Designing a minibinder against the epsilon subunit of ATP synthase

The target is the epsilon subunit of F0F1 ATP synthase from Psychroflexus, or possibly one domain of it. The site is a face of beta strands and adjoining loops, where nonpolar side chains lie alongside acidic ones.

Target sequence: MHLEIVSPEDIILSEEVKSVSVPGMSGEFQILDNHAPVVSVLQKGTIKLDSSVTLPKKSKDKFYEKESKYNFDISGGVIELQDNKVVILID

The starting design is a minibinder of 92 residues: DNFDVEEFENIPPEDFPEFIAFLIARIDELINDVAGYDDEGIRRYIKWYYILRRVLRVIDESDIEGRRAILRLLRSIYIKLKKIEEELIRQQ

Co-folded model of the target and the binder:
Amino acid sequence: MHLEIVSPEDIILSEEVKSVSVPGMSGEFQILDNHAPVVSVLQKGTIKLDSSVTLPKKSKDKFYEKESKYNFDISGGVIELQDNKVVILID
Amino acid sequence: DNFDVEEFENIPPEDFPEFIAFLIARIDELINDVAGYDDEGIRRYIKWYYILRRVLRVIDESDIEGRRAILRLLRSIYIKLKKIEEELIRQQ
Repeated sequence: MHLEIVSPEDIILSEEVKSVSVPGMSGEFQILDNHAPVVSVLQKGTIKLDSSVTLPKKSKDKFYEKESKYNFDISGGVIELQDNKVVILID
Repeated sequence: DNFDVEEFENIPPEDFPEFIAFLIARIDELINDVAGYDDEGIRRYIKWYYILRRVLRVIDESDIEGRRAILRLLRSIYIKLKKIEEELIRQQ
């Protein structure tokens, strides 16, 4: 599936991923290929990616590795999943 | 009318519906002004705006931090679309 992590100022990540975990209203949830459509707010927490993802050089320092995953801390945002495409919009 | 950063950061939660409605009205006006241009930045900000509109339909009123995040994102989209509109007018 295709994942975009974006802000109004820049594109943080635009890559094909196997999975992404996000901090939802009721806790962390994971998105895999063919997940049902979602539109939701994200809480303060951590976005997690599988370590097979190639991080862009411009954004590499925004991520840290933990438990064999790339981690990106956010203060909140929104997520939309439709047609196997995920957009995470943060401020 | 640009929102002052200090004023915007201090909006109390009871005023969020008023400010969200205000930003929605201003963004809708901007979209009408710029929708005819073939510009990837315009398309991207309009797409993100409508994602925020869909989230607003499902977000719980008690989710203060989520609603504040949406308010900040709406303001940022407004500012970015306004800058694009001003650039397009200057090029005419």

The binder lays helices 3 and 4 across a surface that includes the target's V6, P8, V39, V78, V87 and L89, along with its acidic E4, E9, E80 and D91. All structures and outcomes here are computational predictions, judged at the binding interface, and none is measured. Each round alters the best design so far, called the template, and is compared with it. Changes are always in the binder.

Round 1 changes S to G at position 76 and K to E at position 80, and the design ranks much lower. In helix 4, the binder's S76 rests on target P8, while its K80 forms a salt bridge with target E9. Glycine only grazes the proline, and glutamate puts a negative charge beside E9. Repulsion and lost packing may both contribute, and neither change is kept.

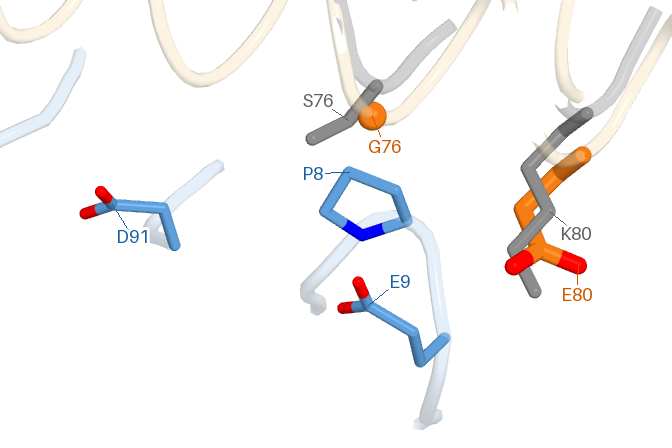
The changes K to E at 80 and S to G at 76 near target P8, E9 and D91, with old side chains gray, new ones orange and target residues blue. Only one of the repeated predictions is pictured each time, with dashes for its possible hydrogen bonds; the description keeps to bonds found in a majority of the models.

Round 2 changes I to T at position 51 and G to K at position 66, which is expected to reduce affinity sharply. The binder's I51, in helix 3, lies against target E80 and V87, whereas the smaller, more polar threonine meets L89 instead. The lysine in helix 4 presses on target V41, which glycine hardly reached. Either could be responsible, since both bring polar groups toward nonpolar surface.

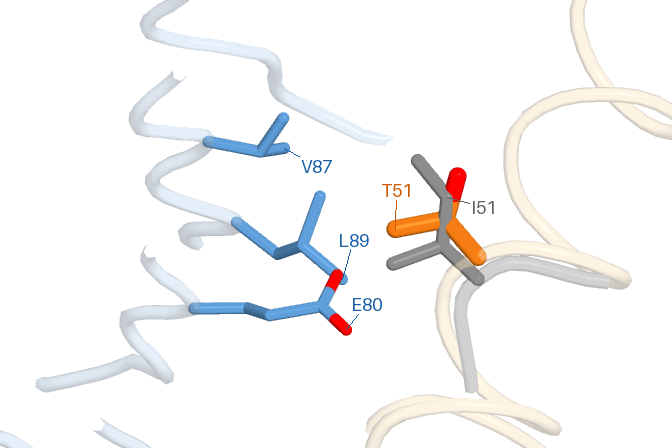
I to T at 51 near target E80, V87 and L89, with the old binder laid onto the new pose.

Round 3 changes W to Y at position 48, and the design ranks higher. The tryptophan in helix 3 covers target V6, S7 and L89, and tyrosine keeps V6 and L89. A smaller ring may fit this patch more comfortably, although the contacts alone do not explain the gain. This design becomes the template.

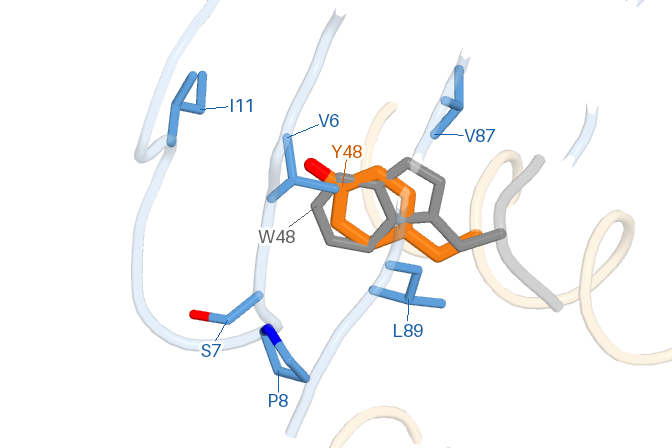
W to Y at 48 among target V6, S7, P8, I11, V87 and L89.

In round 4, L to F at position 73 lowers the ranking. The leucine in helix 4 touches target P8, L89 and D91, and phenylalanine adds G77 and I90. However, the binder's V55, R72 and K80 each lose a contact. The larger ring may be displacing its neighbours, so touching more residues need not mean fitting better. Leucine stays.

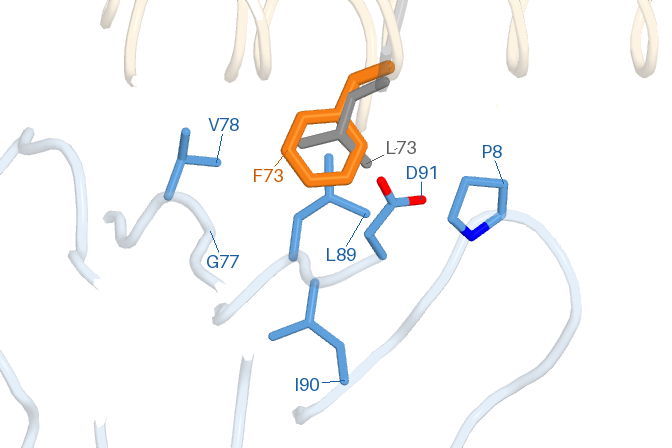
L to F at 73 among target P8, G77, V78, L89, I90 and D91.

Round 5 changes Y to F at position 48, and a large reduction in affinity is expected. Both rings sit on target V6 and L89, and the only contact lost is between binder V55 and target S40. The residues differ by just a hydroxyl group, which suggests that it matters, but no hydrogen bond from it to the target is seen to explain why.

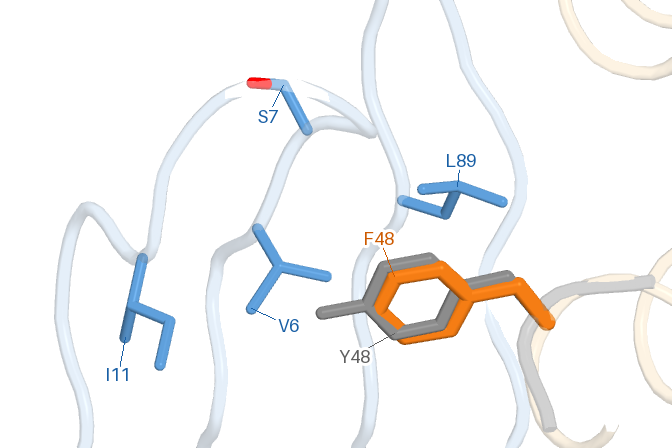
Y to F at 48 beside target V6, S7, I11 and L89.

Round 6 changes K to E at position 47 and Y to S at position 48. The result ranks far below the template. The binder's K47 loses its salt bridge to target E4, and the glutamate only brushes target K85. Serine still reaches target L89 but leaves V6. Losing the ring is a plausible cause, though the charge reversal cannot be separated from it.

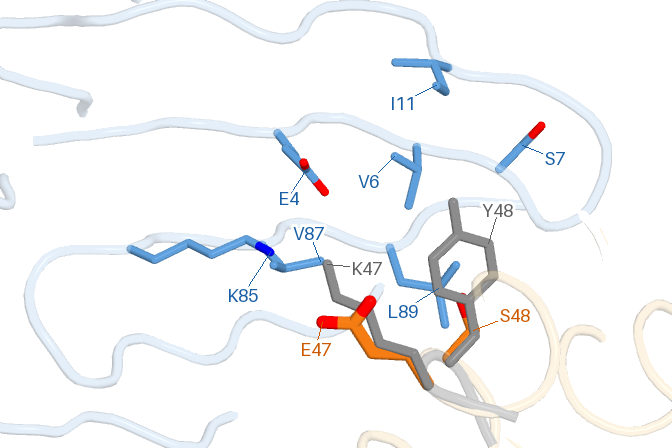
Y to S at 48 and K to E at 47, with target E4, V6, S7, I11, K85, V87 and L89.

In round 7, R to A at position 44 is expected to reduce affinity greatly. This helix 3 arginine only skims target S7, P8, D10 and I11, and alanine makes no lasting contact. The neighbouring binder residue, Y45, also loses its hydrogen bond to the backbone of target P8. The arginine may therefore help to seat this part of the helix against the loop, and it is retained.

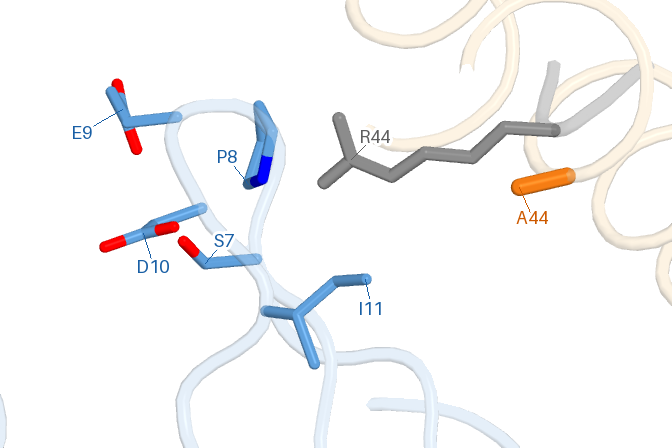
R to A at 44 beside target S7, P8, E9, D10 and I11.

Round 8 changes K to V at position 47, and the ranking hardly moves. The salt bridge to target E4 disappears, and valine finds no stable partner. That bridge appears dispensable, perhaps because water competes well for charged groups. By inference, its loss alone does not account for round 6. The template keeps its lysine.

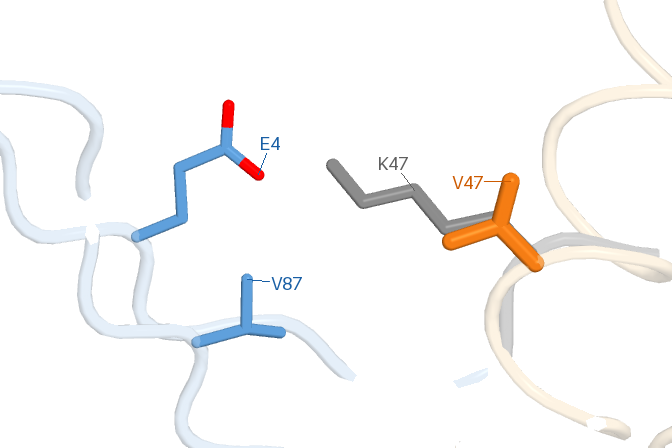
K to V at 47 near target E4 and V87.

With K to P at position 47 in round 9, expected affinity is again about the same. Proline likewise gives up target E4 and makes no regular contact. Since proline usually disturbs a helix, the predictions seem very tolerant at this position. The change is not adopted.

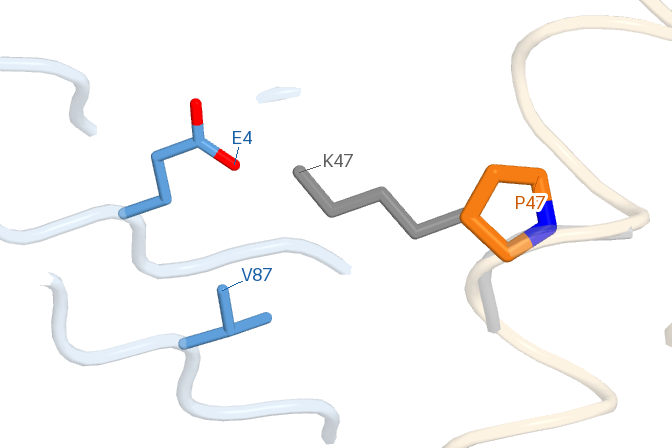
K to P at 47 near target E4 and V87.

Round 10 changes R to A at position 57 and K to R at position 80, and the design ranks about level with the template. Neither residue at 57, in helix 3, holds a contact with the target. Arginine at 80 preserves the salt bridge to target E9, lying against that residue where lysine lay against P8. Either positive side chain seems to serve, and the template stands.

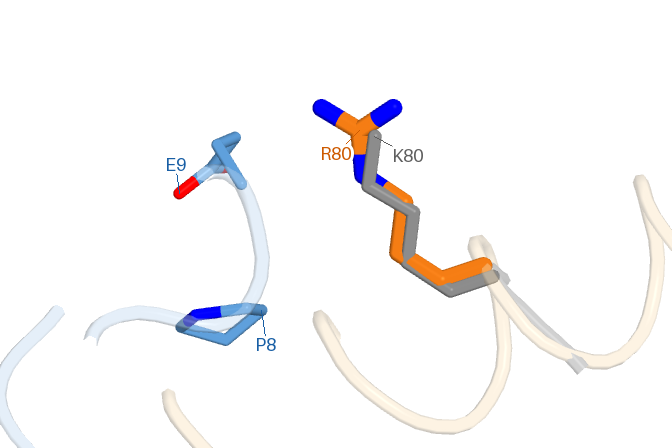
K to R at 80 beside target P8 and E9.

Round 11 changes A to R at position 69 and R to M at position 72, and is expected to enhance affinity. Both are in helix 4. Alanine has no lasting contact, but the new R69 lies along target G76, G77 and D91, hydrogen bonds to the backbone of S75 and forms a salt bridge with D91. The old R72 leaned on target D91, while methionine stays clear.

In effect, the positive charge moves one helical turn, to a place where glycines leave the target's backbone accessible. That is a likely source of the gain, but neither change is tested alone. Both enter the template.

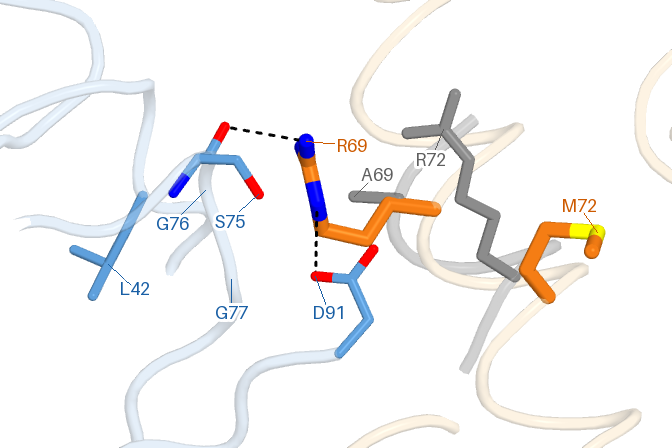
A to R at 69 and R to M at 72, with target L42, S75, G76, G77 and D91.

Round 12 changes V to A at position 55, with little effect on rank. The valine in helix 3 touches target V39 and V78, and alanine keeps only V78. Meanwhile the binder's R54 settles onto V39 and its I70 onto V78, which may compensate. The template keeps valine.

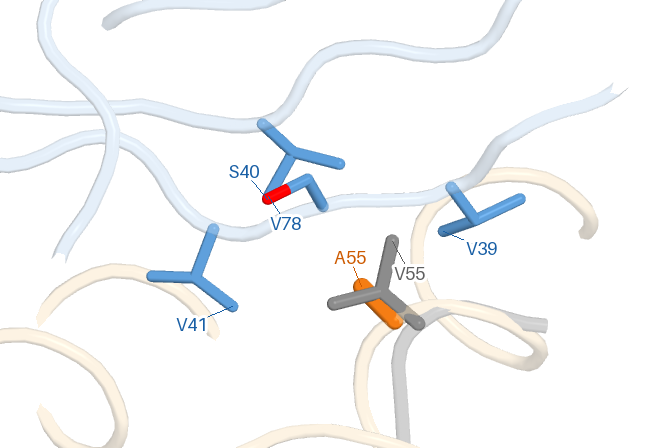
V to A at 55 beside target V39, S40, V41 and V78.

In round 13, I to V at position 77 leaves expected affinity essentially unchanged. Neither side chain at this helix 4 position is in regular contact with the target, so removing one carbon has little to disturb at the interface. Isoleucine remains.

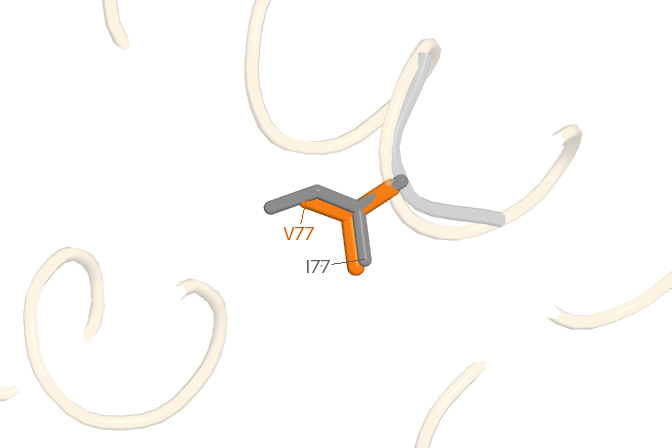
I to V at 77, with no target residue close enough to be drawn.

Round 14 combines V to A at position 55 with I to V at position 59, and the pair ranks about the same as the template. Alanine again keeps target V78 while binder R54 covers V39. In the loop after helix 3, valine touches target V41 just as isoleucine does. Binder L52 loses its contact with V78, yet the trimming is tolerated. Neither change is carried forward.

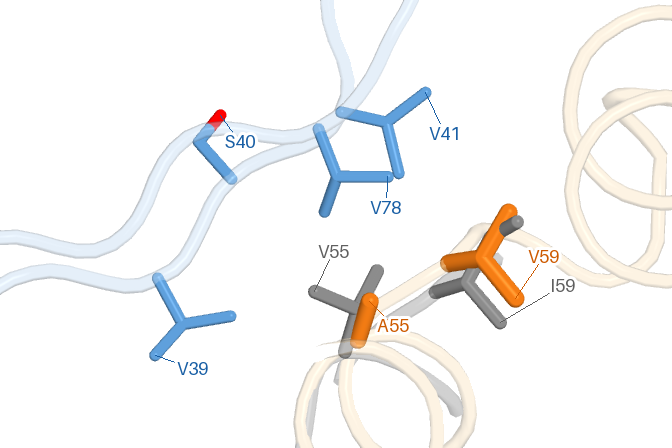
V to A at 55 and I to V at 59, with target V39, S40, V41 and V78.

Round 15 changes L to H at position 52, and the design falls far down the ranking. The leucine in helix 3 sits on target V78 and L89. With histidine, the binder cannot be placed reliably, so its new contacts are unknown. A polar ring is probably a poor match for these two nonpolar side chains, and leucine stays.

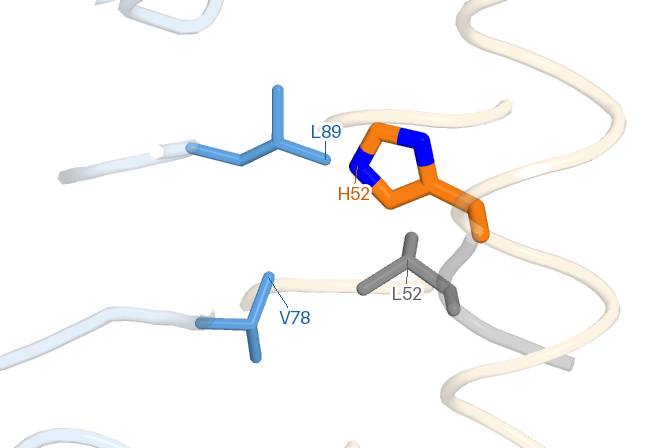
L to H at 52 near target V78 and L89.

For R to A at position 54, in round 16, no real shift in affinity is expected. The helix 3 arginine forms a salt bridge with target E80. Alanine gives that up and touches target V39, while binder R69 gains a hydrogen bond to target S75. This bridge, like the one to E4, appears optional. The template is unchanged.

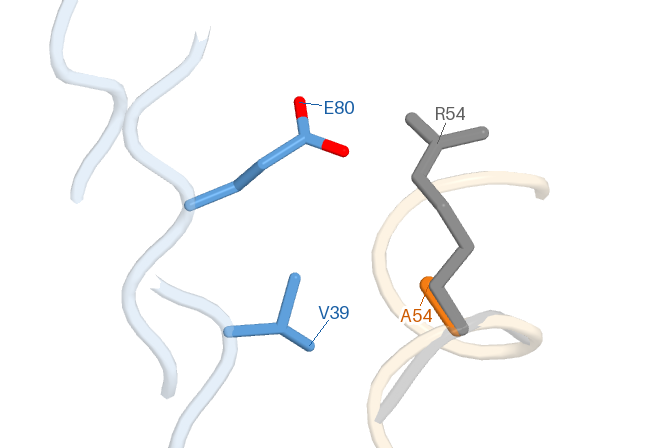
R to A at 54 near target V39 and E80.

Round 17 changes K to I at position 80, and the design ranks much lower. Isoleucine touches target P8 but cannot replace the salt bridge to E9, and binder Y48 also loses its contact with target L89. Taken with the glutamate and arginine variants, this suggests that positive charge matters here in a way that it does not at 47 or 54.

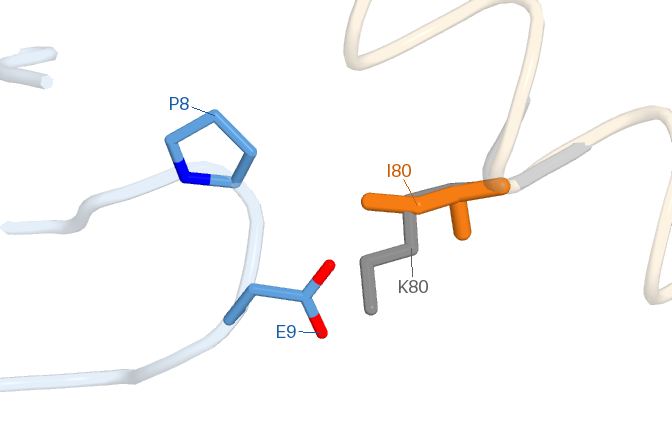
K to I at 80 beside target P8 and E9.

Round 18 changes L to Q at position 52 and R to F at position 54, and expected affinity drops steeply. The template's leucine contacts target V78 and L89, and its arginine pairs with target E80, but the variant has no trustworthy placement. A polar residue at 52 would fit the lesson of histidine, although the phenylalanine may contribute too.

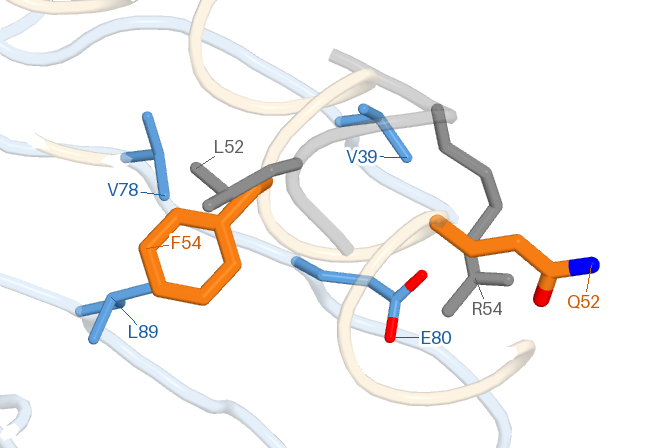
R to F at 54 and L to Q at 52 near target V39, V78, E80 and L89, with the variant laid onto the earlier design's pose.

Round 19 changes R to Y at position 54 and D to K at position 63, and the design ranks far lower. In the template, binder R54 pairs with target E80, and the loop residue D63 just reaches target M25 and V41. The variant's position on the target is too uncertain to read contacts from. Since alanine is tolerated at 54, the lost bridge is unlikely to be the whole cause. Tyrosine's bulk or the charge reversal at 63 could be involved.

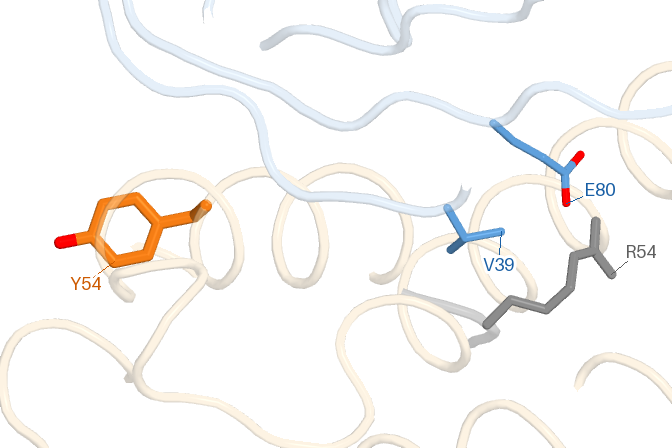
R to Y at 54 near target V39 and E80, with the variant laid onto the earlier design's pose.

The best design overall is the template from round 11. It carries W to Y at position 48, A to R at position 69 and R to M at position 72. It ranks higher than the start, and its interface is predicted with confidence.

Final sequence: DNFDVEEFENIPPEDFPEFIAFLIARIDELINDVAGYDDEGIRRYIKYYYILRRVLRVIDESDIEGRRRILMLLRSIYIKLKKIEEELIRQQ

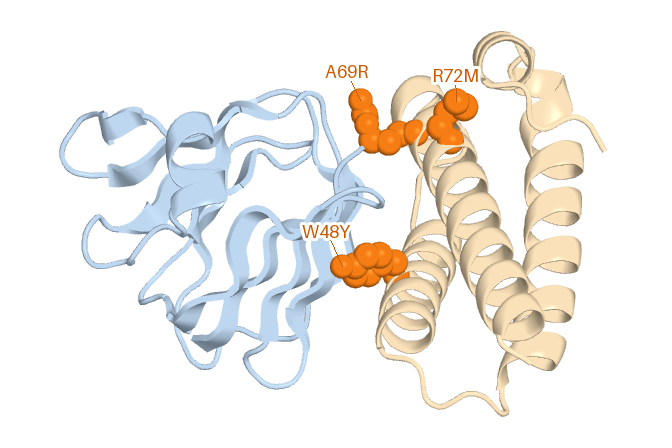
The whole final complex, with the target pale blue, the binder pale orange and the side chains that differ from the start as orange spheres.

Against this target, the predictions favor closely fitted side chains over the nonpolar strands. On the binder, that means tyrosine at 48 over target V6 and L89, leucine at 52 over V78 and L89, and leucine at 73 against P8 and L89. Isoleucine at 51 is also worth keeping, though it is only replaced as part of a pair.

Around that centre, the predictions favor positive side chains at particular loops. The binder's R44, which hydrogen bonds to the backbone of target S7 and D10 in the final model, works alongside its Y45 at target P8. Binder position 80 suits lysine or arginine facing target E9. Arginine at 69, introduced together with methionine at 72, engages target D91 and the S75 loop. The salt bridges from binder positions 47 and 54 can each be spared, and positions 55, 57, 59 and 77 accept smaller residues.

The predictions argue against polar residues at binder position 52, phenylalanine at 48 or 73, alanine at 44, and loss of the positive charge at 80. Aromatic residues at 54 call for caution, though they appear only alongside other changes.